# A nanobody against a DUF2285 protein

The surface this nanobody covers is mostly helical, with aliphatic and aromatic side chains set among charged ones. It belongs to a DUF2285 domain-containing protein from Roseitalea, and the sequence here may be just one domain. Every structure and binding effect below is a computer prediction, presumably a sensible estimate, but never a measurement.

Target: MRAYRDLAPTDEMLTGYDRRCFKLYIMLIDADDAGVPWDDSYPHLFDEPIGAHRQQAERRHRSHLHRARWMTAAGYRQLL

Starting nanobody: EVQLLESGGGLVQPGGSLRLSCAASGRTDDIFLMAWFRQAPGKERELVSEIVRNRNIKYADSVKGRFTISRDNSKNTLYLQMNSLKPEDTAVYYCNAVVFEDLGLYEYWGQGTLVTVSS

Computed backbone of the complex, before any changes:
């Protein structure tokens, strides 16, 4: 089981956590581009029900989606 | 493994247009990005344009406004529409794909297609 942080990194360099999250980042982007609401995709993507902590789940999703967008716009170059 | 095959190059007059195609085959489901590079004789290969997950598009400054990259996922084909061509666009154009597999990125290249812009 993967444990996801409350917030994705904001570092200028890709972190070890980012490397472990690369598939998650791609799936977040794909779902967002397809117009899937965050709360429809969240339980599958993060392997975690939203439950009573909806604000925390939304923040986690938003933070990781923001990082995923940075990774596809710029950060991926650090892996090449 | 991914295989890339470029087509559409040729001889064209300045101001003319060409459309390059790059057909991708093999394990194409996990393509992270596709790109066009070009290499003129005696020069280093340079990025012309790239598209990441069909969303993030970048162009070299020298081609902005003249070239348009696009991708048709149903055909696994990358396109480069080249308008207002100039002699300095003369080069071998290469298709590039980066595929994400098992926490690694793998890079694949086509053999290239020659574009010549001359009177």
């Amino acid at each position: 089981m993967r444990a996801y942080r409350d917030l994705a990194p904001t570092d200028e360099m890709l972190t070890g956590y980012d490397r472990r999250c690369f598939k998650l980042y791609i799936m977040l982007i794909d779902a967002d581009d397809a117009g899937v609401p965050w709360d429809d995709s969240y339980p599958h993507l993060f392997d975690e029900p939203i439950g009573a902590h909806r604000q925390q789940a939304e923040r986690r999703h938003r933070s990781h989606l923001h990082r995923a967008r940075w990774m596809t716009a710029a950060g991926y170059r650090q892996l090449l | 493994e991914v295989q890339l095959l470029e087509s559409g190059g040729g001889l064209v007059q300045p101001g003319g247009s060409l459309r390059l195609s790059c057909a991708a085959s093999g394990r194409t489901d996990d393509i992270f990005l596709m790109a066009w590079f070009r290499q003129a004789p005696g020069k280093e290969r340079e990025l012309v344009s790239e598209i990441v997950r069909n969303r993030n598009i970048k162009y070299a400054d020298s081609v902005k406004g003249r070239f348009t990259i696009s991708r048709d996922n149903s055909k696994n084909t990358l396109y480069l529409q080249m308008n207002s061509l100039k002699p300095e666009d003369t080069a071998v154009y290469y298709c590039n794909a980066v595929v994400f597999e098992d926490l690694g990125l793998y890079e694949y290249w086509g053999q290239g297609t020659l574009v010549t812009v001359s009177s």

Numbering runs sequentially along each chain, with no antibody scheme. Every swap is in the binder, and each design is compared with the parent sequence, the best so far.

## The three binding loops

Q: What does p.Phe32Leu/p.Leu33Lys/p.Val52Leu/p.Asn56Asp do?

A: The modelled interaction stays about the same. These CDR1 and CDR2 swaps remove a ring and add two charges, but neither version can be placed reliably on the target. The start remains the parent sequence.

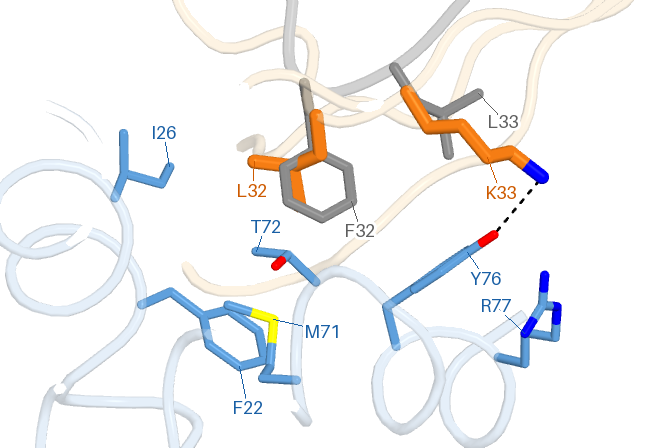
Binder swaps p.Phe32Leu/p.Leu33Lys with target Phe22, Ile26 and Tyr76; old side chains are gray, new ones orange and target residues blue. Each close-up shows one of several predicted models, with close polar atoms joined by dashes; a bond that most other predictions lack is treated as absent in the text.

Q: What about p.Asn56Arg/p.Phe100Asp?

A: The modelled interaction gets weaker, so both are dropped. CDR2 gains a positive charge and CDR3 trades a ring for an acid, but without a dependable pose the cause is unclear.

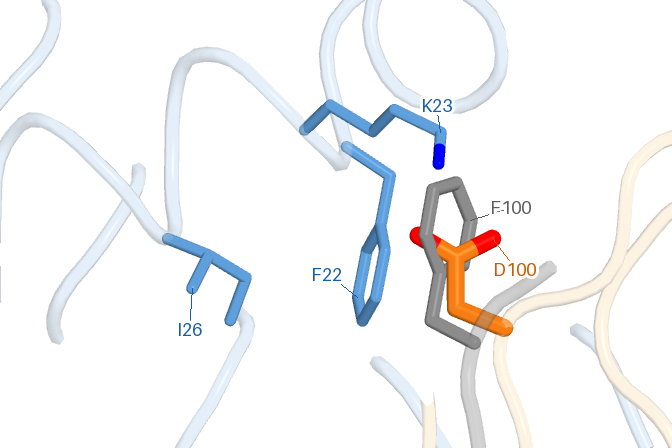
Binder p.Phe100Asp with target Phe22, Lys23 and Ile26.

Q: How does p.Asn56Leu/p.Leu105Ser fare?

A: Predicted binding hardly moves. Making CDR2 greasier and CDR3 more polar leaves the placement uncertain, and neither swap is kept.

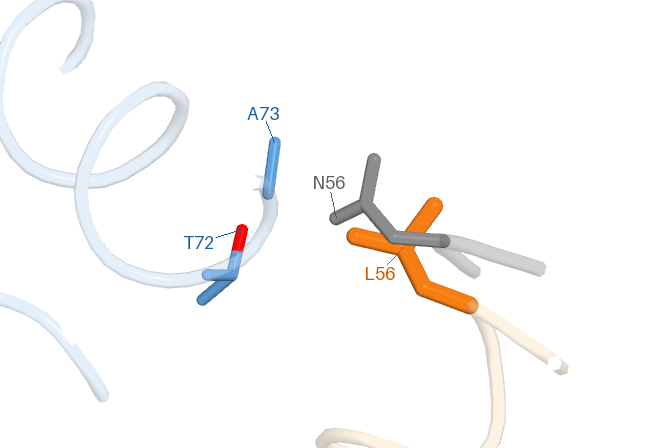
Binder p.Asn56Leu with target Thr72 and Ala73.

Q: What follows from p.Phe100Tyr?

A: The modelled interaction holds level. A hydroxyl on the CDR3 ring does not settle the pose, and phenylalanine stays.

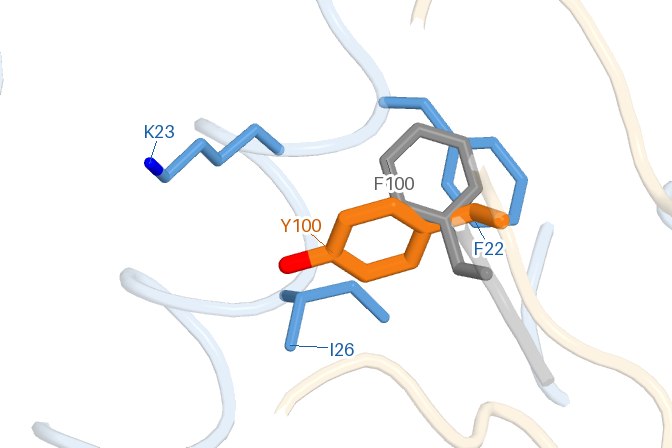
Binder p.Phe100Tyr with target Phe22, Lys23 and Ile26.

Q: And from p.Phe100Leu?

A: Again the prediction barely changes, and the swap is set aside. Leucine is hydrophobic but not aromatic; with no trustworthy pose, this says little about the ring's value.

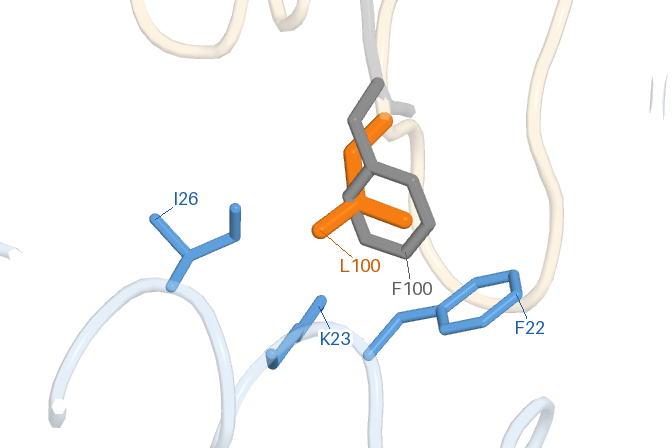
Binder p.Phe100Leu with target Phe22, Lys23 and Ile26.

Q: What happens with p.Asp30Ser/p.Arg55Thr/p.Val98Asp/p.Gly104Ser?

A: Modelled strength is much as before. Small polar residues across all three loops leave the docking unresolved, so the parent sequence stands.

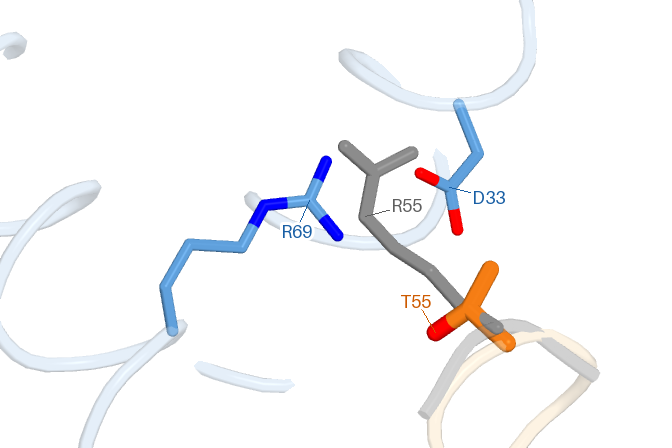
Binder p.Arg55Thr with target Asp33 and Arg69.

## CDR3 and the neighbouring loops

Q: What is the effect of p.Glu107Lys?

A: The modelled interaction gets stronger, and this design becomes the parent sequence. A credible pose appears, with Lys107 of CDR3 resting against target Leu80. Lysine's long hydrocarbon stem may suit that leucine better than glutamate does, though one contact hardly explains the whole pose.

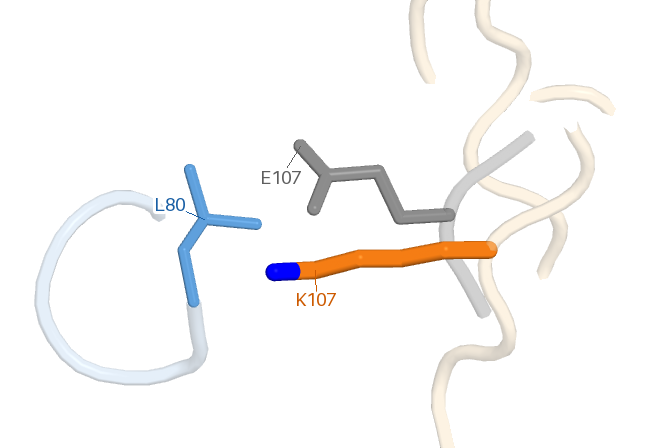
Binder p.Glu107Lys with target Leu80.

Q: How does p.Phe32Met/p.Phe100Leu compare?

A: It weakens the modelled interaction and is discarded. In the parent sequence, Phe32 of CDR1 nestles among target Phe22, Ile26, Met71, Thr72 and Tyr76, while Phe100 meets target Phe22. Without the two rings, the pose becomes uncertain. Flat aromatics may fill this largely hydrophobic patch better, but neither loss is isolated here.

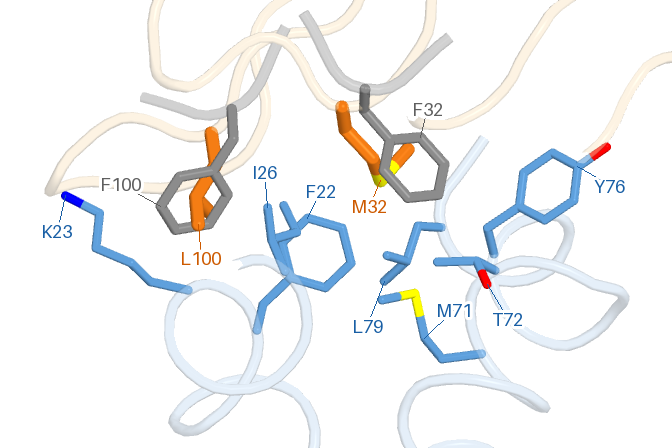
Binder p.Phe32Met/p.Phe100Leu with target Phe22, Ile26, Met71 and Tyr76.

Q: What comes of p.Glu50Asp/p.Val52Glu/p.Arg53His/p.Phe100Trp?

A: The modelled interaction becomes far weaker, and the parent sequence is retained. Before the swaps, Glu50 hydrogen-bonds to target Tyr76, Val52 lies against target Thr72 and Tyr76, Arg53 forms a salt bridge with target Asp30, and Phe100 touches target Phe22. Afterwards no pose is reliable. A shorter acid, a charge at a packing site, a lost cation or a bulkier ring could each be responsible.

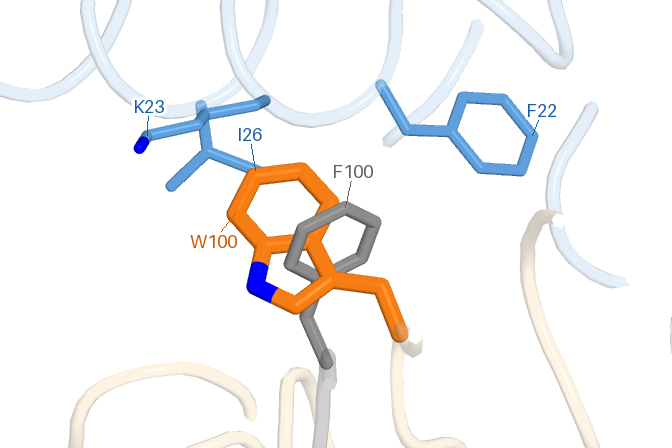
Binder p.Phe100Trp with target Phe22, Lys23 and Ile26.

Q: Where does p.Arg55Ser/p.Phe100Leu/p.Gly104Ser/p.Lys107Glu lead?

A: To a weaker modelled interaction, so nothing is carried forward. Arg55 pairs with target Asp33 despite the positive Arg69 nearby, Phe100 and Lys107 meet target Phe22 and Leu80, and Gly104 has no lasting partner. The new design loses its defined placement. Undoing the helpful lysine is a plausible cause, as is losing the salt bridge or the ring.

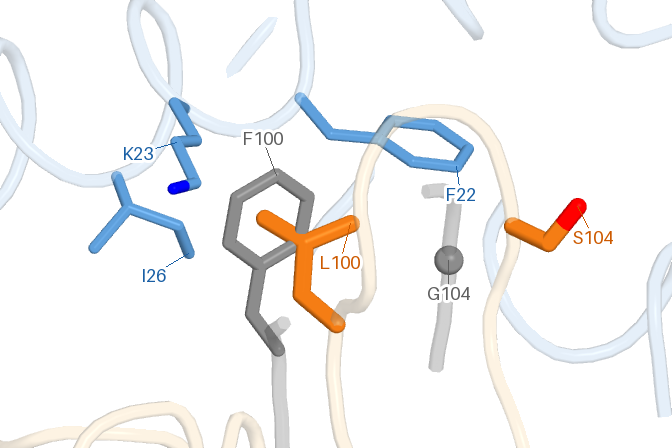
Binder p.Phe100Leu/p.Gly104Ser with target Phe22, Lys23 and Ile26.

Q: What does p.Val52Ile/p.Val98Leu/p.Gly104Ser/p.Leu105Ala do?

A: The modelled interaction gets much stronger, making this the new parent sequence. Ile52 keeps valine's contacts with target Thr72 and Tyr76. Position 98 moves from target Leu80 to Leu79, which Ala105 still touches, and Ser104 grazes target Arg19 and Phe22.

The pose also shifts. Binder Arg53 reaches target Ile29, and binder Leu103 settles against target Arg19, hydrogen-bonding through its own backbone. Arg55 escapes the like charge of target Arg69, while Phe32 gives up target Phe22 and Ile26. Resizing the hydrophobic side chains may allow a snugger fit, but no single swap can take the credit.

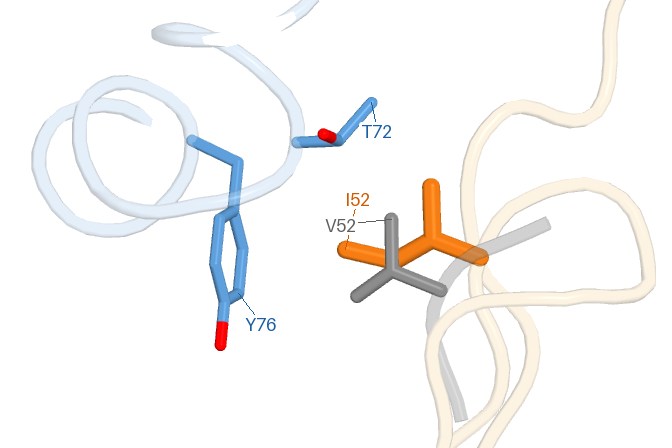
Binder p.Val52Ile with target Thr72 and Tyr76.

## CDR2 and the helices it faces

Q: What is the result of p.Ile52Leu/p.Lys107Arg?

A: A far weaker modelled interaction, and both swaps are rejected. Leu52 still meets target Thr72 and Tyr76, but Arg107 only brushes target Leu80. Binder Asn54 and Phe100 gain contacts with target Thr72 and Met71, respectively. Meanwhile Arg53 loses target Ile29, Arg55 stops leaning on target Asp33, and the backbone bond to target Arg19 disappears. Shape probably matters even when charge and hydrophobicity are preserved.

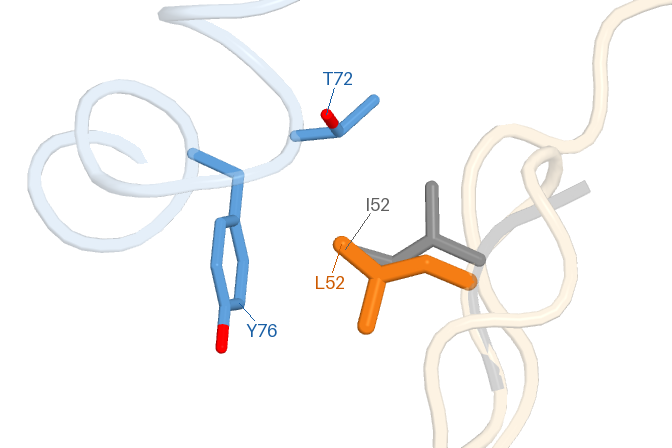
Binder p.Ile52Leu with target Thr72 and Tyr76.

Q: How does p.Arg53Lys/p.Asn56His turn out?

A: The modelled interaction weakens sharply, leaving the parent sequence in place. Lys53 keeps the salt bridge to target Asp30 but lacks arginine's packing against target Ile26 and Ile29. His56 hydrogen-bonds and presses against target Thr72, which asparagine only skims. The lost packing may outweigh that gain, although histidine could carry its own cost.

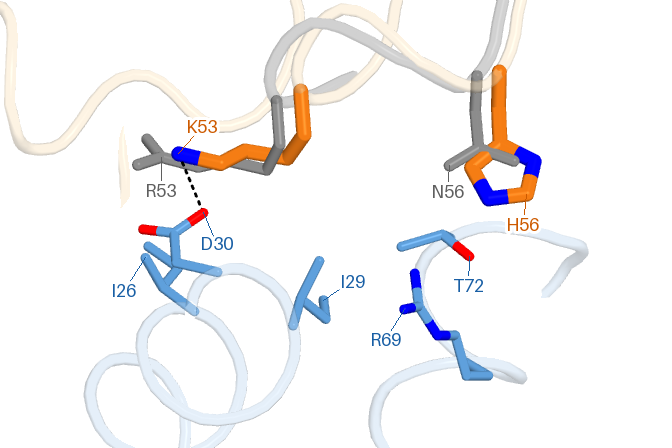
Binder p.Arg53Lys/p.Asn56His with target Ile26, Ile29, Asp30 and Thr72.

Q: What about p.Lys58Arg?

A: Predicted strength is essentially unchanged, and lysine stays. Either residue puts a positive charge near target Arg77, so any repulsion presumably persists.

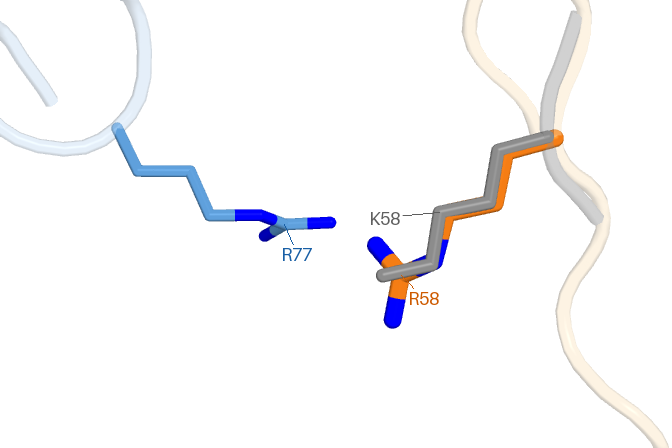
Binder p.Lys58Arg with target Arg77.

Q: What does p.Arg55Tyr bring?

A: The modelled interaction gets much weaker, so arginine is kept. Arg55 lies against target Asp33 and hydrogen-bonds to its backbone. Tyrosine touches target Asp33 and Ile29 but loses that bond. Although Phe32 regains target Ile26, binder Arg53, Leu98 and Phe100 lose target Ile29, Leu79 and Ile26, respectively. This acidic spot seems to prefer a flexible cation to a rigid ring.

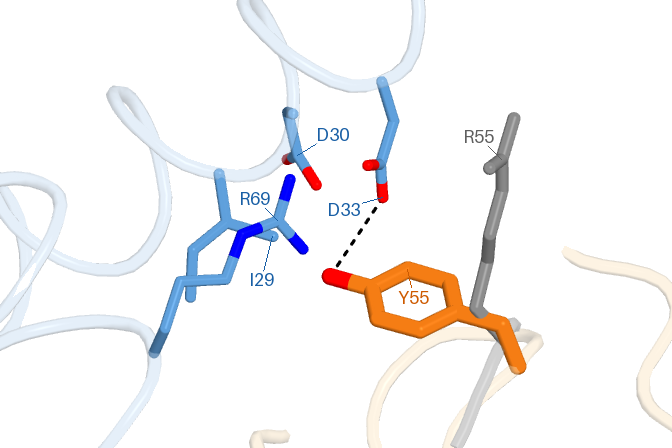
Binder p.Arg55Tyr with target Ile29, Asp30, Asp33 and Arg69.

## The edge around target Arg19 and Lys23

Q: What happens with p.Asp30Asn/p.Leu103Val?

A: The modelled interaction strengthens, and both swaps are kept. Binder position 30 in CDR1 skims target Lys23 and Ile26 either way. Val103, like leucine, sits against target Arg19 and Arg20 and keeps its backbone bond to Arg19. Binder Arg55 even comes near the like-charged target Arg69 again, so the contacts do not explain the gain.

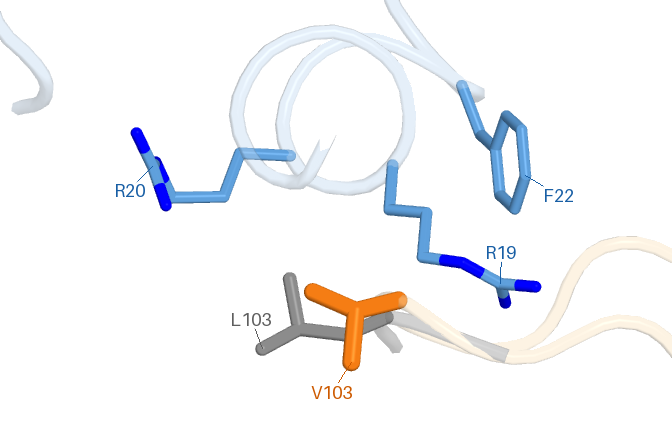
Binder p.Leu103Val with target Arg19, Arg20 and Phe22.

## What the target wants

That last design is the best overall, with a confidently modelled interface and far stronger predicted binding than the start. It carries p.Asp30Asn/p.Val52Ile/p.Val98Leu/p.Leu103Val/p.Gly104Ser/p.Leu105Ala/p.Glu107Lys.

Final nanobody: EVQLLESGGGLVQPGGSLRLSCAASGRTDNIFLMAWFRQAPGKERELVSEIIRNRNIKYADSVKGRFTISRDNSKNTLYLQMNSLKPEDTAVYYCNALVFEDVSAYKYWGQGTLVTVSS

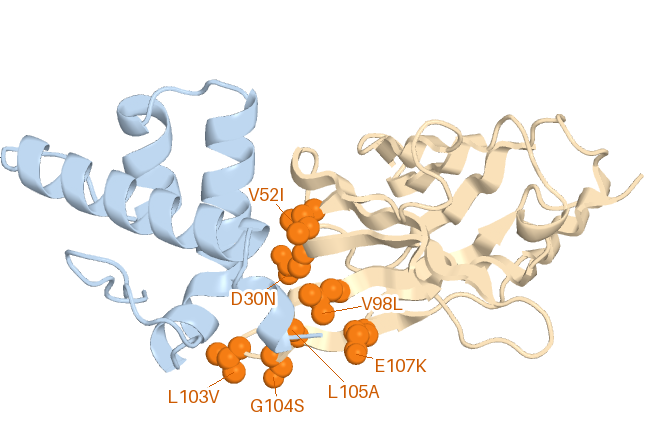
The final complex, with the target pale blue, the binder pale orange and side chains that differ from the start as orange spheres.

The predictions favor hydrophobic cover at the centre. Binder Phe32, Leu33 and Ile52 gather around target Tyr76, which also hydrogen-bonds with binder Glu50 and Lys58, while binder Asn56 bonds to neighbouring target Thr72. The ring of binder Phe100 spans target Phe22, Ile26 and Leu79. Aliphatic binder Leu98 and Ala105 share Leu79, and Lys107 covers target Leu80.

Toward the edges, they favor binder arginines at 53 and 55, paired with target Asp30 and Asp33, and a Val103 whose backbone bonds to target Arg19.

They argue against glutamate at 107 and tyrosine at 55, the two cases isolated by single swaps. Less certainly, they discourage removing both phenylalanine rings, putting a charge at 52, or assuming that look-alike residues are interchangeable at 52, 53 and 107.